Q: The target is a DUF721 domain-containing protein from Actinomycetota, and the binder is a 79-residue minibinder.

Target sequence: MNDDPIDLDTTMSHLLRRLKMDAPRDVASVFAAWDDVVGGDMARHIQPVRLDENVLYVEATDAAWATQFRFLESDVRRRLSDQTGTNIAHIQVRQKGR

Starting binder: SYEEMLERARDLIIYLVYNPYIPPEEETLRDIADFFRALVRADPELGRKALAAAEKRVKKFPENEALREVERIIREALA

Structure prediction before any mutation:
């Protein structure tokens, strides 16, 4: 469909406003790196939801995975910060639906 | 600048393709569709790369609705 006059800058502005996102670079870097940092098994059960004021919120499919992640949080946070250059002060894990 | 706009667009593509928790609300999906339609018009090769990345994400999480919706939107924009 090439009839729509809406340009890229305008569509981006609308979408960023809907997502309440000012600076997508840091968020994108962290989300793209997640699977490699935590490894494939954990990545299938824990995924990032949002990055807000240097806190990365992630969601686990069940309590067992959330509990296991809490033991690894500081190591994952350090590796993620190092790999992306993004300042991550803390990773908060929640069970899906909470 | 145009380069800064394209860099923001690339970052937004990564966010949309990698985030399994984008709410599947009609207004949000419409804004995503508008974005990808304009993106493909401006840079069809970037659109094809976005589709390839979305396909890999859906393969990894085949039951995730949000990832499937983003793949569908990109595919339709390229059609």
């Amino acid at each position: 469909m090439n009839d729509d006059p809406i340009d890229l800058d305008t569509t981006m502005s609308h979408l960023l406003r809907r997502l309440k996102m000012d600076a997508p670079r840091d968020v994108a870097s962290v989300f793209a790196a997640w699977d490699d940092v935590v490894g494939g098994d954990m990545a299938r059960h824990i995924q990032p939801v949002r990055l807000d004021e240097n806190v990365l919120y992630v969601e686990a499919t069940d309590a067992a995975w959330a509990t296991q992640f809490r033991f690894l949080e500081s190591d994952v946070r350090r590796r993620l910060s190092d790999q992306t250059g993004t300042n991550i002060a803390h990773i908060q894990v929640r069970q899906k639906g909470r | 600048s145009y380069e800064e706009m394209l860099e923001r667009a690339r970052d937004l593509i990564i966010y949309l393709v990698y985030n399994p928790y984008i709410p599947p609300e009609e207004e949000t999906l419409r804004d995503i569709a508008d974005f990808f339609r304009a993106l493909v018009r401006a840079d069809p090769e970037l659109g094809r790369k976005a589709l390839a990345a979305a396909e890999k994400r859906v393969k990894k999480f085949p039951e995730n609705e949000a990832l499937r919706e983003v793949e569908r939107i990109i595919r339709e924009a390229l059609a």

Where do they meet?

A: The site runs from the target's helical Leu8, Met12 and Leu15, past Arg25, Phe31 and Asp35, to strand residues Gln47, Val49 and Glu59. None of these binders has been made or assayed, so structures and outcomes alike are predictions.

Q: Would Phe35→Gln + Arg41→Asn in the binder count as affinity-maturing?

A: No, predicted affinity erodes sharply. Phe35 rests against target Leu8, Met12 and Leu15, and Arg41 hydrogen-bonds to the backbone of target Ile6. The variant has no reliable placement, perhaps because polar glutamine covers that greasy patch poorly, though either mutation could be responsible.

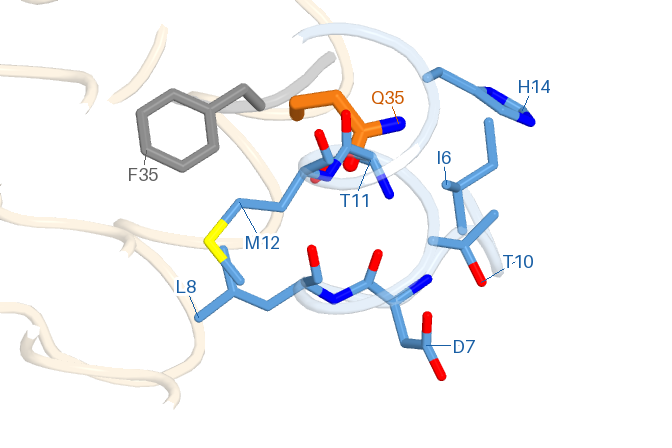
Phe35→Gln overlaid on the earlier pose, with the old side chain gray, the new one orange and target residues, including Leu8 and Met12, blue. Here and below, any dashes link polar atoms that lie close in one sampled model; a bond that most other predictions lack is treated as absent in the text.

Q: How does Asp11→Glu + Phe61→Gln stack up against the starting design?

A: Far behind in predicted binding. Asp11 forms a salt bridge with target Arg25, and loop residue Phe61 lies against target Arg44 and Gln47. With the acid lengthened and the ring gone, no dependable binding arrangement emerges.

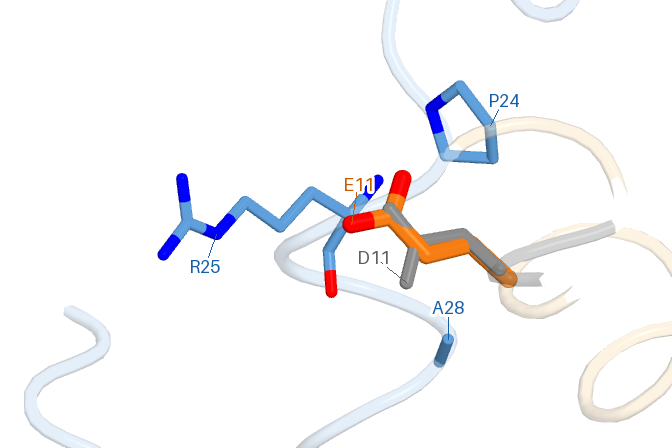
Asp11→Glu beside target Pro24, Arg25 and Ala28.

Q: Is binding gained or reduced with Met5→Glu + Glu26→Asp?

A: Gained, by prediction, making this the current lead. In the first helix, Glu5 keeps methionine's contact with target Met12 and adds a hydrogen bond to target Asp9's backbone, while binder Arg8 gains a salt bridge to that aspartate. These may outweigh the repulsion between nearby acids. Position 26 makes no lasting contact either way.

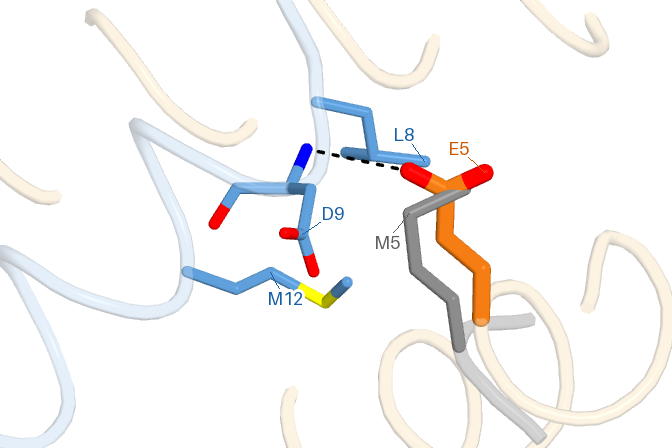
Met5→Glu beside target Leu8, Asp9 and Met12.

Q: What happens to binding with Leu12→Ala + Ile14→Leu?

A: It is predicted to fall steeply. Leu12 touches target Met12, Leu15 and Pro24, which alanine seems too short to reach. Position 14 still meets target Ala28, though its share is not isolated.

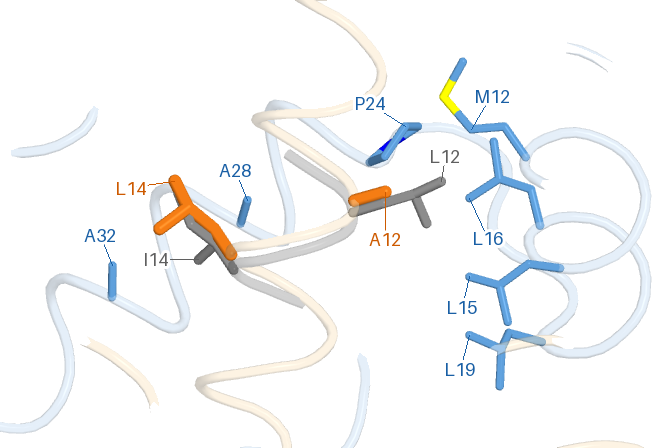
Leu12→Ala + Ile14→Leu near target Met12, Leu15, Pro24 and Ala28.

Q: How does Asp34→Glu + Phe61→Arg affect the bound state?

A: The modelled complex is strongly destabilised. Asp34 sits against target Thr11, which Glu34 only grazes. Arg61 keeps target Gln47 but loses target Arg44, plausibly through charge repulsion.

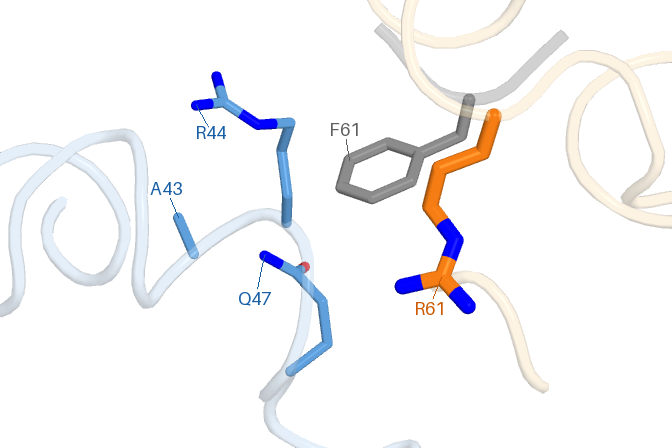
Phe61→Arg beside target Ala43, Arg44 and Gln47.

Q: Would Tyr21→Asn mature affinity?

A: No, computed affinity erodes. The loop tyrosine spreads across target Gln47, Pro48, Val49 and Glu59, whereas the smaller asparagine only skims the last three in this variant.

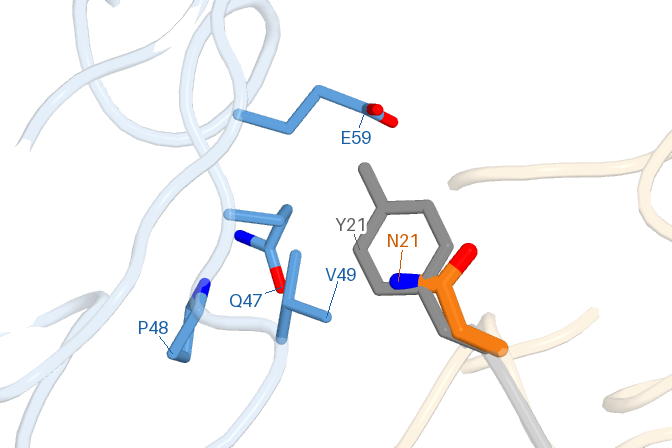
Tyr21→Asn beside target Gln47, Pro48, Val49 and Glu59.

Q: How does Asp34→Tyr compare with the current lead?

A: Behind it in predicted binding. Aspartate's contact with target Thr11 dwindles, suggesting that a bulky ring fits poorly at this point on the binder's second helix.

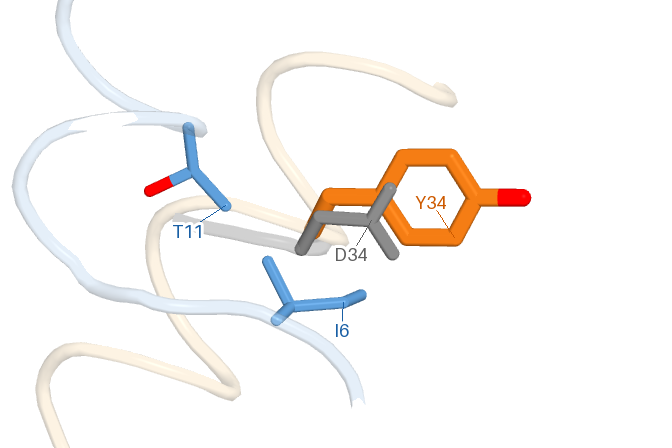
Asp34→Tyr beside target Ile6 and Thr11.

Q: Is binding gained or reduced with Glu7→Trp + Tyr18→Phe?

A: Reduced, by prediction. Trp7 gives up glutamate's salt bridge to target Arg25 and finds no steady partner. Phe18, lacking the hydroxyl, keeps target Ala32 but loses target Phe31.

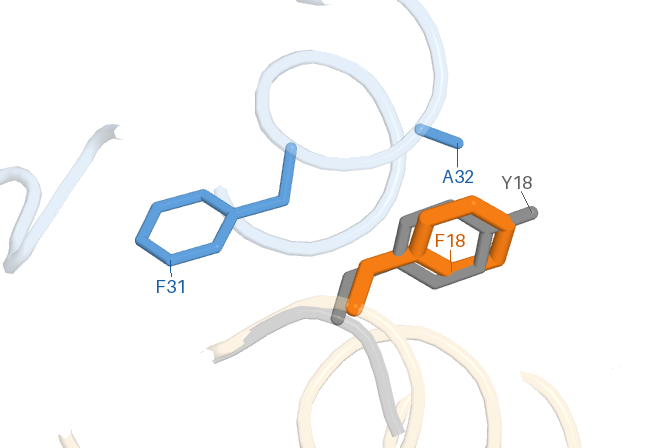
Tyr18→Phe beside target Phe31 and Ala32.

Q: What happens to binding with Asp31→Ala + Phe35→Trp?

A: It is expected to go down. Ala31 cannot keep aspartate's salt bridge to target Arg18. Trp35 retains phenylalanine's hydrophobic partners and adds target Thr11, but binder Glu5 loses its hydrogen bond. The extra packing apparently does not cover the polar losses.

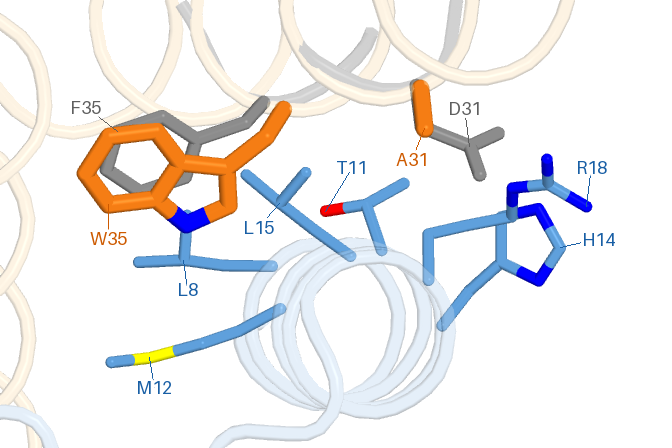
Asp31→Ala + Phe35→Trp near target Leu8, Thr11, Met12, Leu15 and Arg18.

Q: How would you characterise the bound state with Tyr18→Arg + Ala66→Tyr?

A: It is predicted to be stabilised, and this becomes the current lead. Where tyrosine simply packed, binder Arg18 hydrogen-bonds to target Phe31's backbone and pairs with target Asp35, which suits its long, positive side chain. Position 66 has no steady target contact, so arginine is the likelier contributor, though the mutations come together.

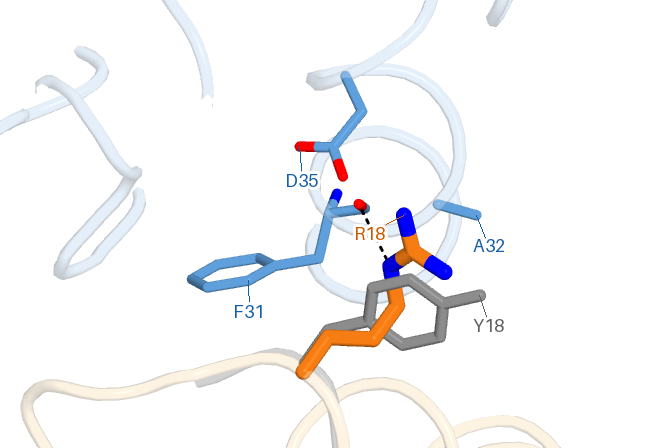
Tyr18→Arg beside target Phe31, Ala32 and Asp35.

Q: Would Ile14→Tyr + Tyr15→Met be affinity-maturing?

A: No, predicted affinity drops heavily. Tyr14 keeps isoleucine's partners, target Ala28 and Ala32, but Met15 loses target Leu19 from the hydrophobic cluster that tyrosine covers. Binder Arg18 also slips off target Ala32. Added bulk at 14 or the missing ring at 15 could explain it.

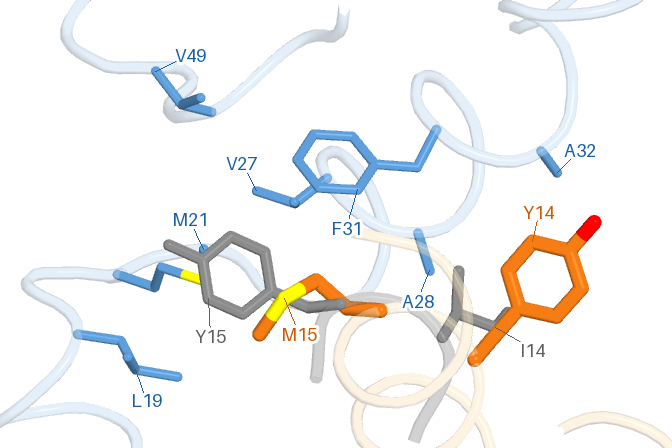
Ile14→Tyr + Tyr15→Met near target Leu19, Met21, Val27, Ala28, Phe31 and Ala32.

Q: How does Glu5→Met + Arg18→Tyr stack up against the current lead?

A: Far behind in computed binding. Both original residues still pack against the target, but the hydrogen bonds to target Asp9 and Phe31 disappear, as does position 18's salt bridge to target Asp35.

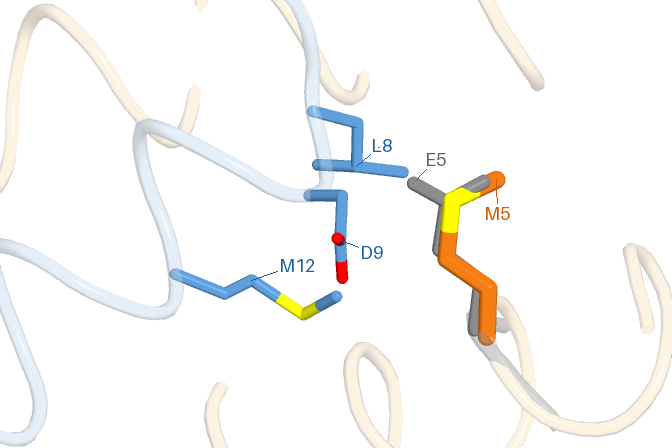
Glu5→Met beside target Leu8, Asp9 and Met12.

Q: Is binding gained or reduced with Tyr21→Lys?

A: Greatly reduced, by prediction. Lysine forms a salt bridge with target Glu59, but loses tyrosine's hydrogen bond to that residue's backbone and its contact with target Gln47. A charge pair seems a poor substitute here.

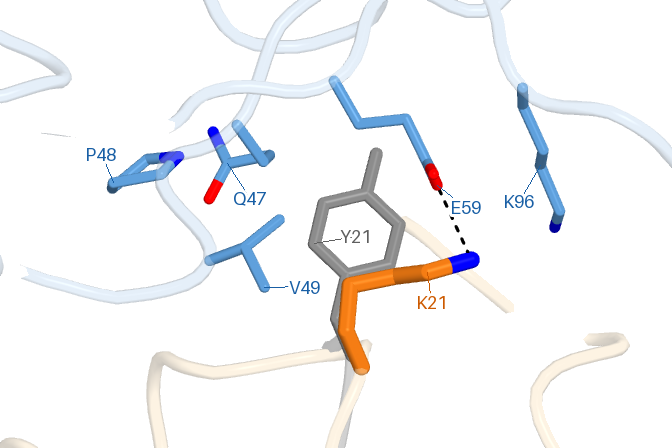
Tyr21→Lys near target Gln47, Val49, Glu59 and Lys96.

Q: What happens to binding with Ile14→Leu + Tyr21→Leu?

A: It is expected to fall sharply. Position 14 leaves target Ala28 and Ala32, and position 21 leaves the target's strands. Neither leucine finds a lasting contact, so hydrophobicity alone appears insufficient.

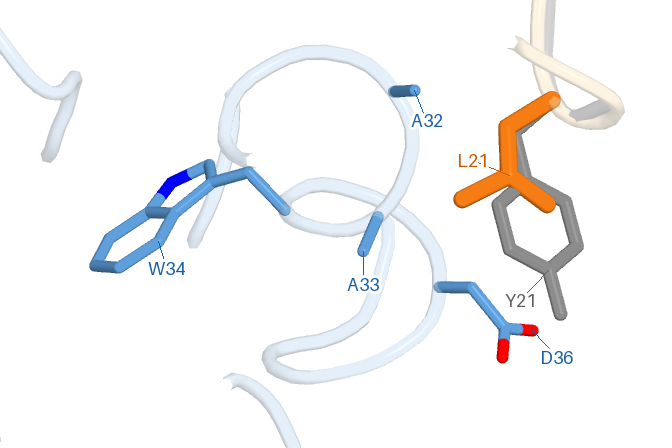
Tyr21→Leu, with the old binder overlaid on the new pose, near target Ala32, Ala33, Trp34 and Asp36.

Q: How does Tyr21→Asn affect the bound state of the current lead?

A: The modelled complex is stabilised, and this variant takes the lead. Asparagine gives up target Glu59 but keeps target Val49 and hydrogen-bonds to the backbones of target Gln47 and Pro48. The same mutation did worse before Tyr18→Arg + Ala66→Tyr, so binder Arg18 may position the loop where a short amide can reach the strand.

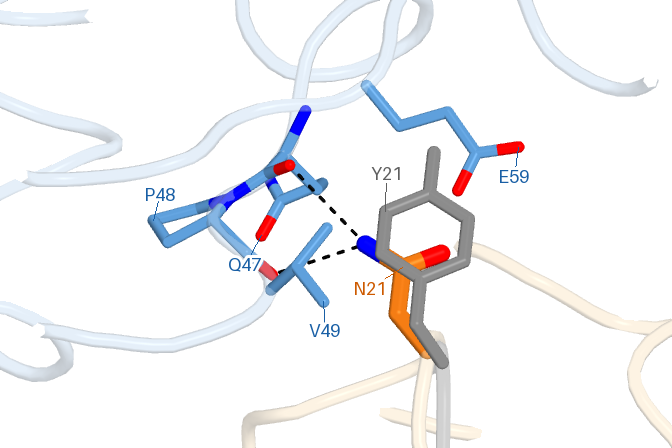
Tyr21→Asn beside target Gln47, Pro48, Val49 and Glu59.

Q: Would Leu12→Lys mature affinity?

A: No, predicted affinity erodes severely. Leucine lies against target Met12, whereas the lysine variant cannot be placed with confidence. A charge is probably costly on this hydrophobic face.

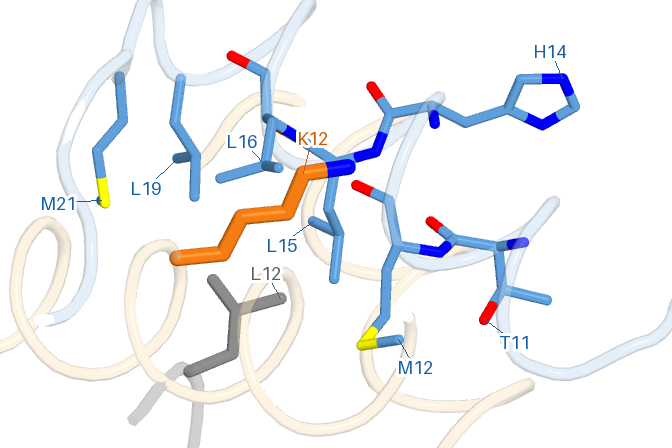
Leu12→Lys overlaid on the earlier pose, near target Met12, Leu15 and Leu16.

Q: How does Ile14→Lys + Asp34→Glu compare with the current lead?

A: Far behind in predicted binding. Glu34 adds a hydrogen bond to target His14, but Lys14 loses target Ala28 and only brushes target Ala32. Those alanines offer a charge little, though Glu34 may also contribute to the decline.

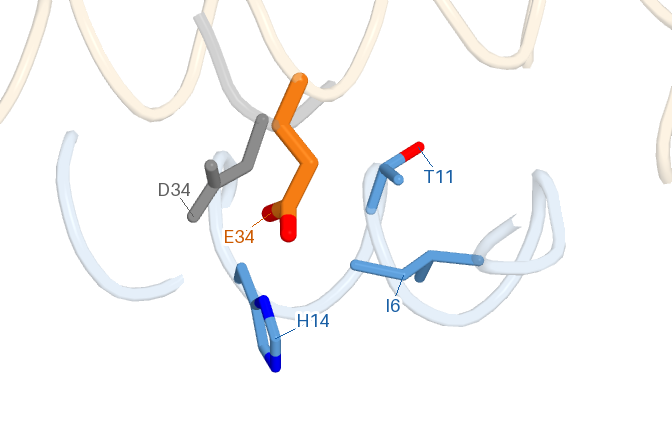
Asp34→Glu beside target Ile6, Thr11 and His14.

Q: Is binding gained or reduced with Asn21→Met?

A: Much reduced, by prediction. Methionine touches target Val49 and Glu59, but its side chain cannot replace asparagine's hydrogen bonds to the target backbone, which is the probable cost.

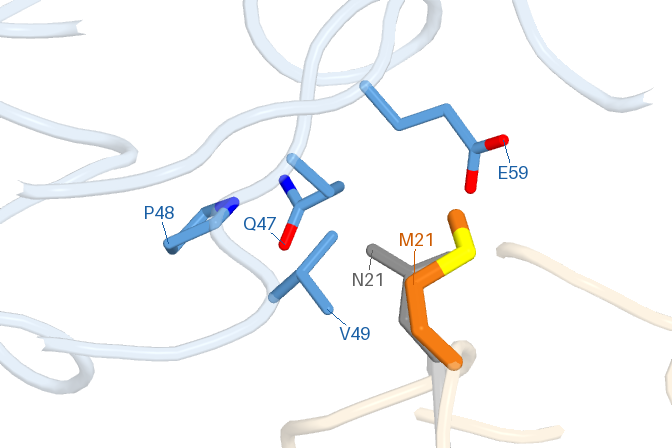
Asn21→Met beside target Gln47, Pro48, Val49 and Glu59.

Q: What happens to binding with Glu5→Leu?

A: It is expected to stay about level, so the current lead stands. Leucine keeps target Leu8, Asp9 and Met12, but glutamate's hydrogen bond and binder Arg8's salt bridge go. Reduced repulsion and new packing by binder Ala38 and Leu39 may compensate.

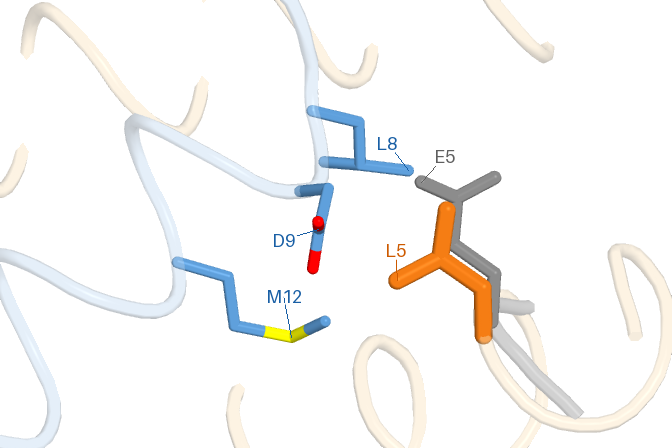
Glu5→Leu beside target Leu8, Asp9 and Met12.

Q: Which design comes out best?

A: The one carrying Met5→Glu + Tyr18→Arg + Tyr21→Asn + Glu26→Asp + Ala66→Tyr, which is predicted to bind far better than the start.

Its sequence: SYEEELERARDLIIYLVRNPNIPPEDETLRDIADFFRALVRADPELGRKALAAAEKRVKKFPENEYLREVERIIREALA

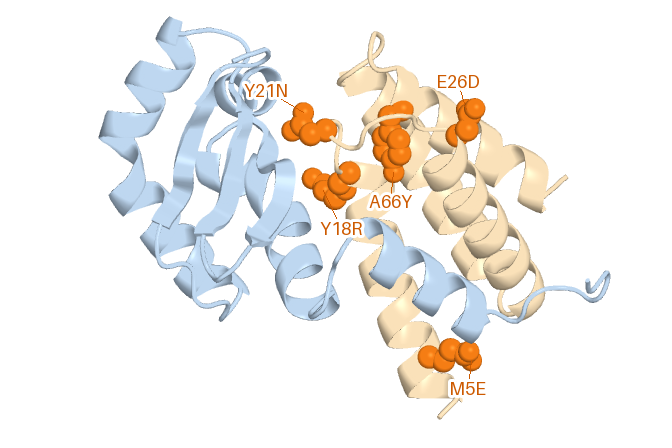
The final complex, with the target pale blue, the binder pale orange and side chains that differ from the start as orange spheres.

Q: What does this target want from a binder?

A: The predictions favor hydrophobic cover for the target's helices: binder Leu12 and Phe35 around target Met12, Ile14 on target Ala28 and Ala32, and Tyr15 against target Val27 and Phe31. Around these they favor complementary charges, with binder Glu7 and Asp11 facing target Arg25, Asp31 facing target Arg18, and binder Arg18 reaching target Asp35. In the design with that arginine, the binder's loop does best with Asn21 bonding to the target's strand backbone. Binder position 5 accepts glutamate or leucine.

They disfavor lysine at binder position 12, lysine or methionine at 21, and tyrosine at 34. Variants that shrink Leu12 or replace Ile14, Tyr15, Phe35 or Phe61 in the binder also fall behind, although paired mutations leave each position's share uncertain.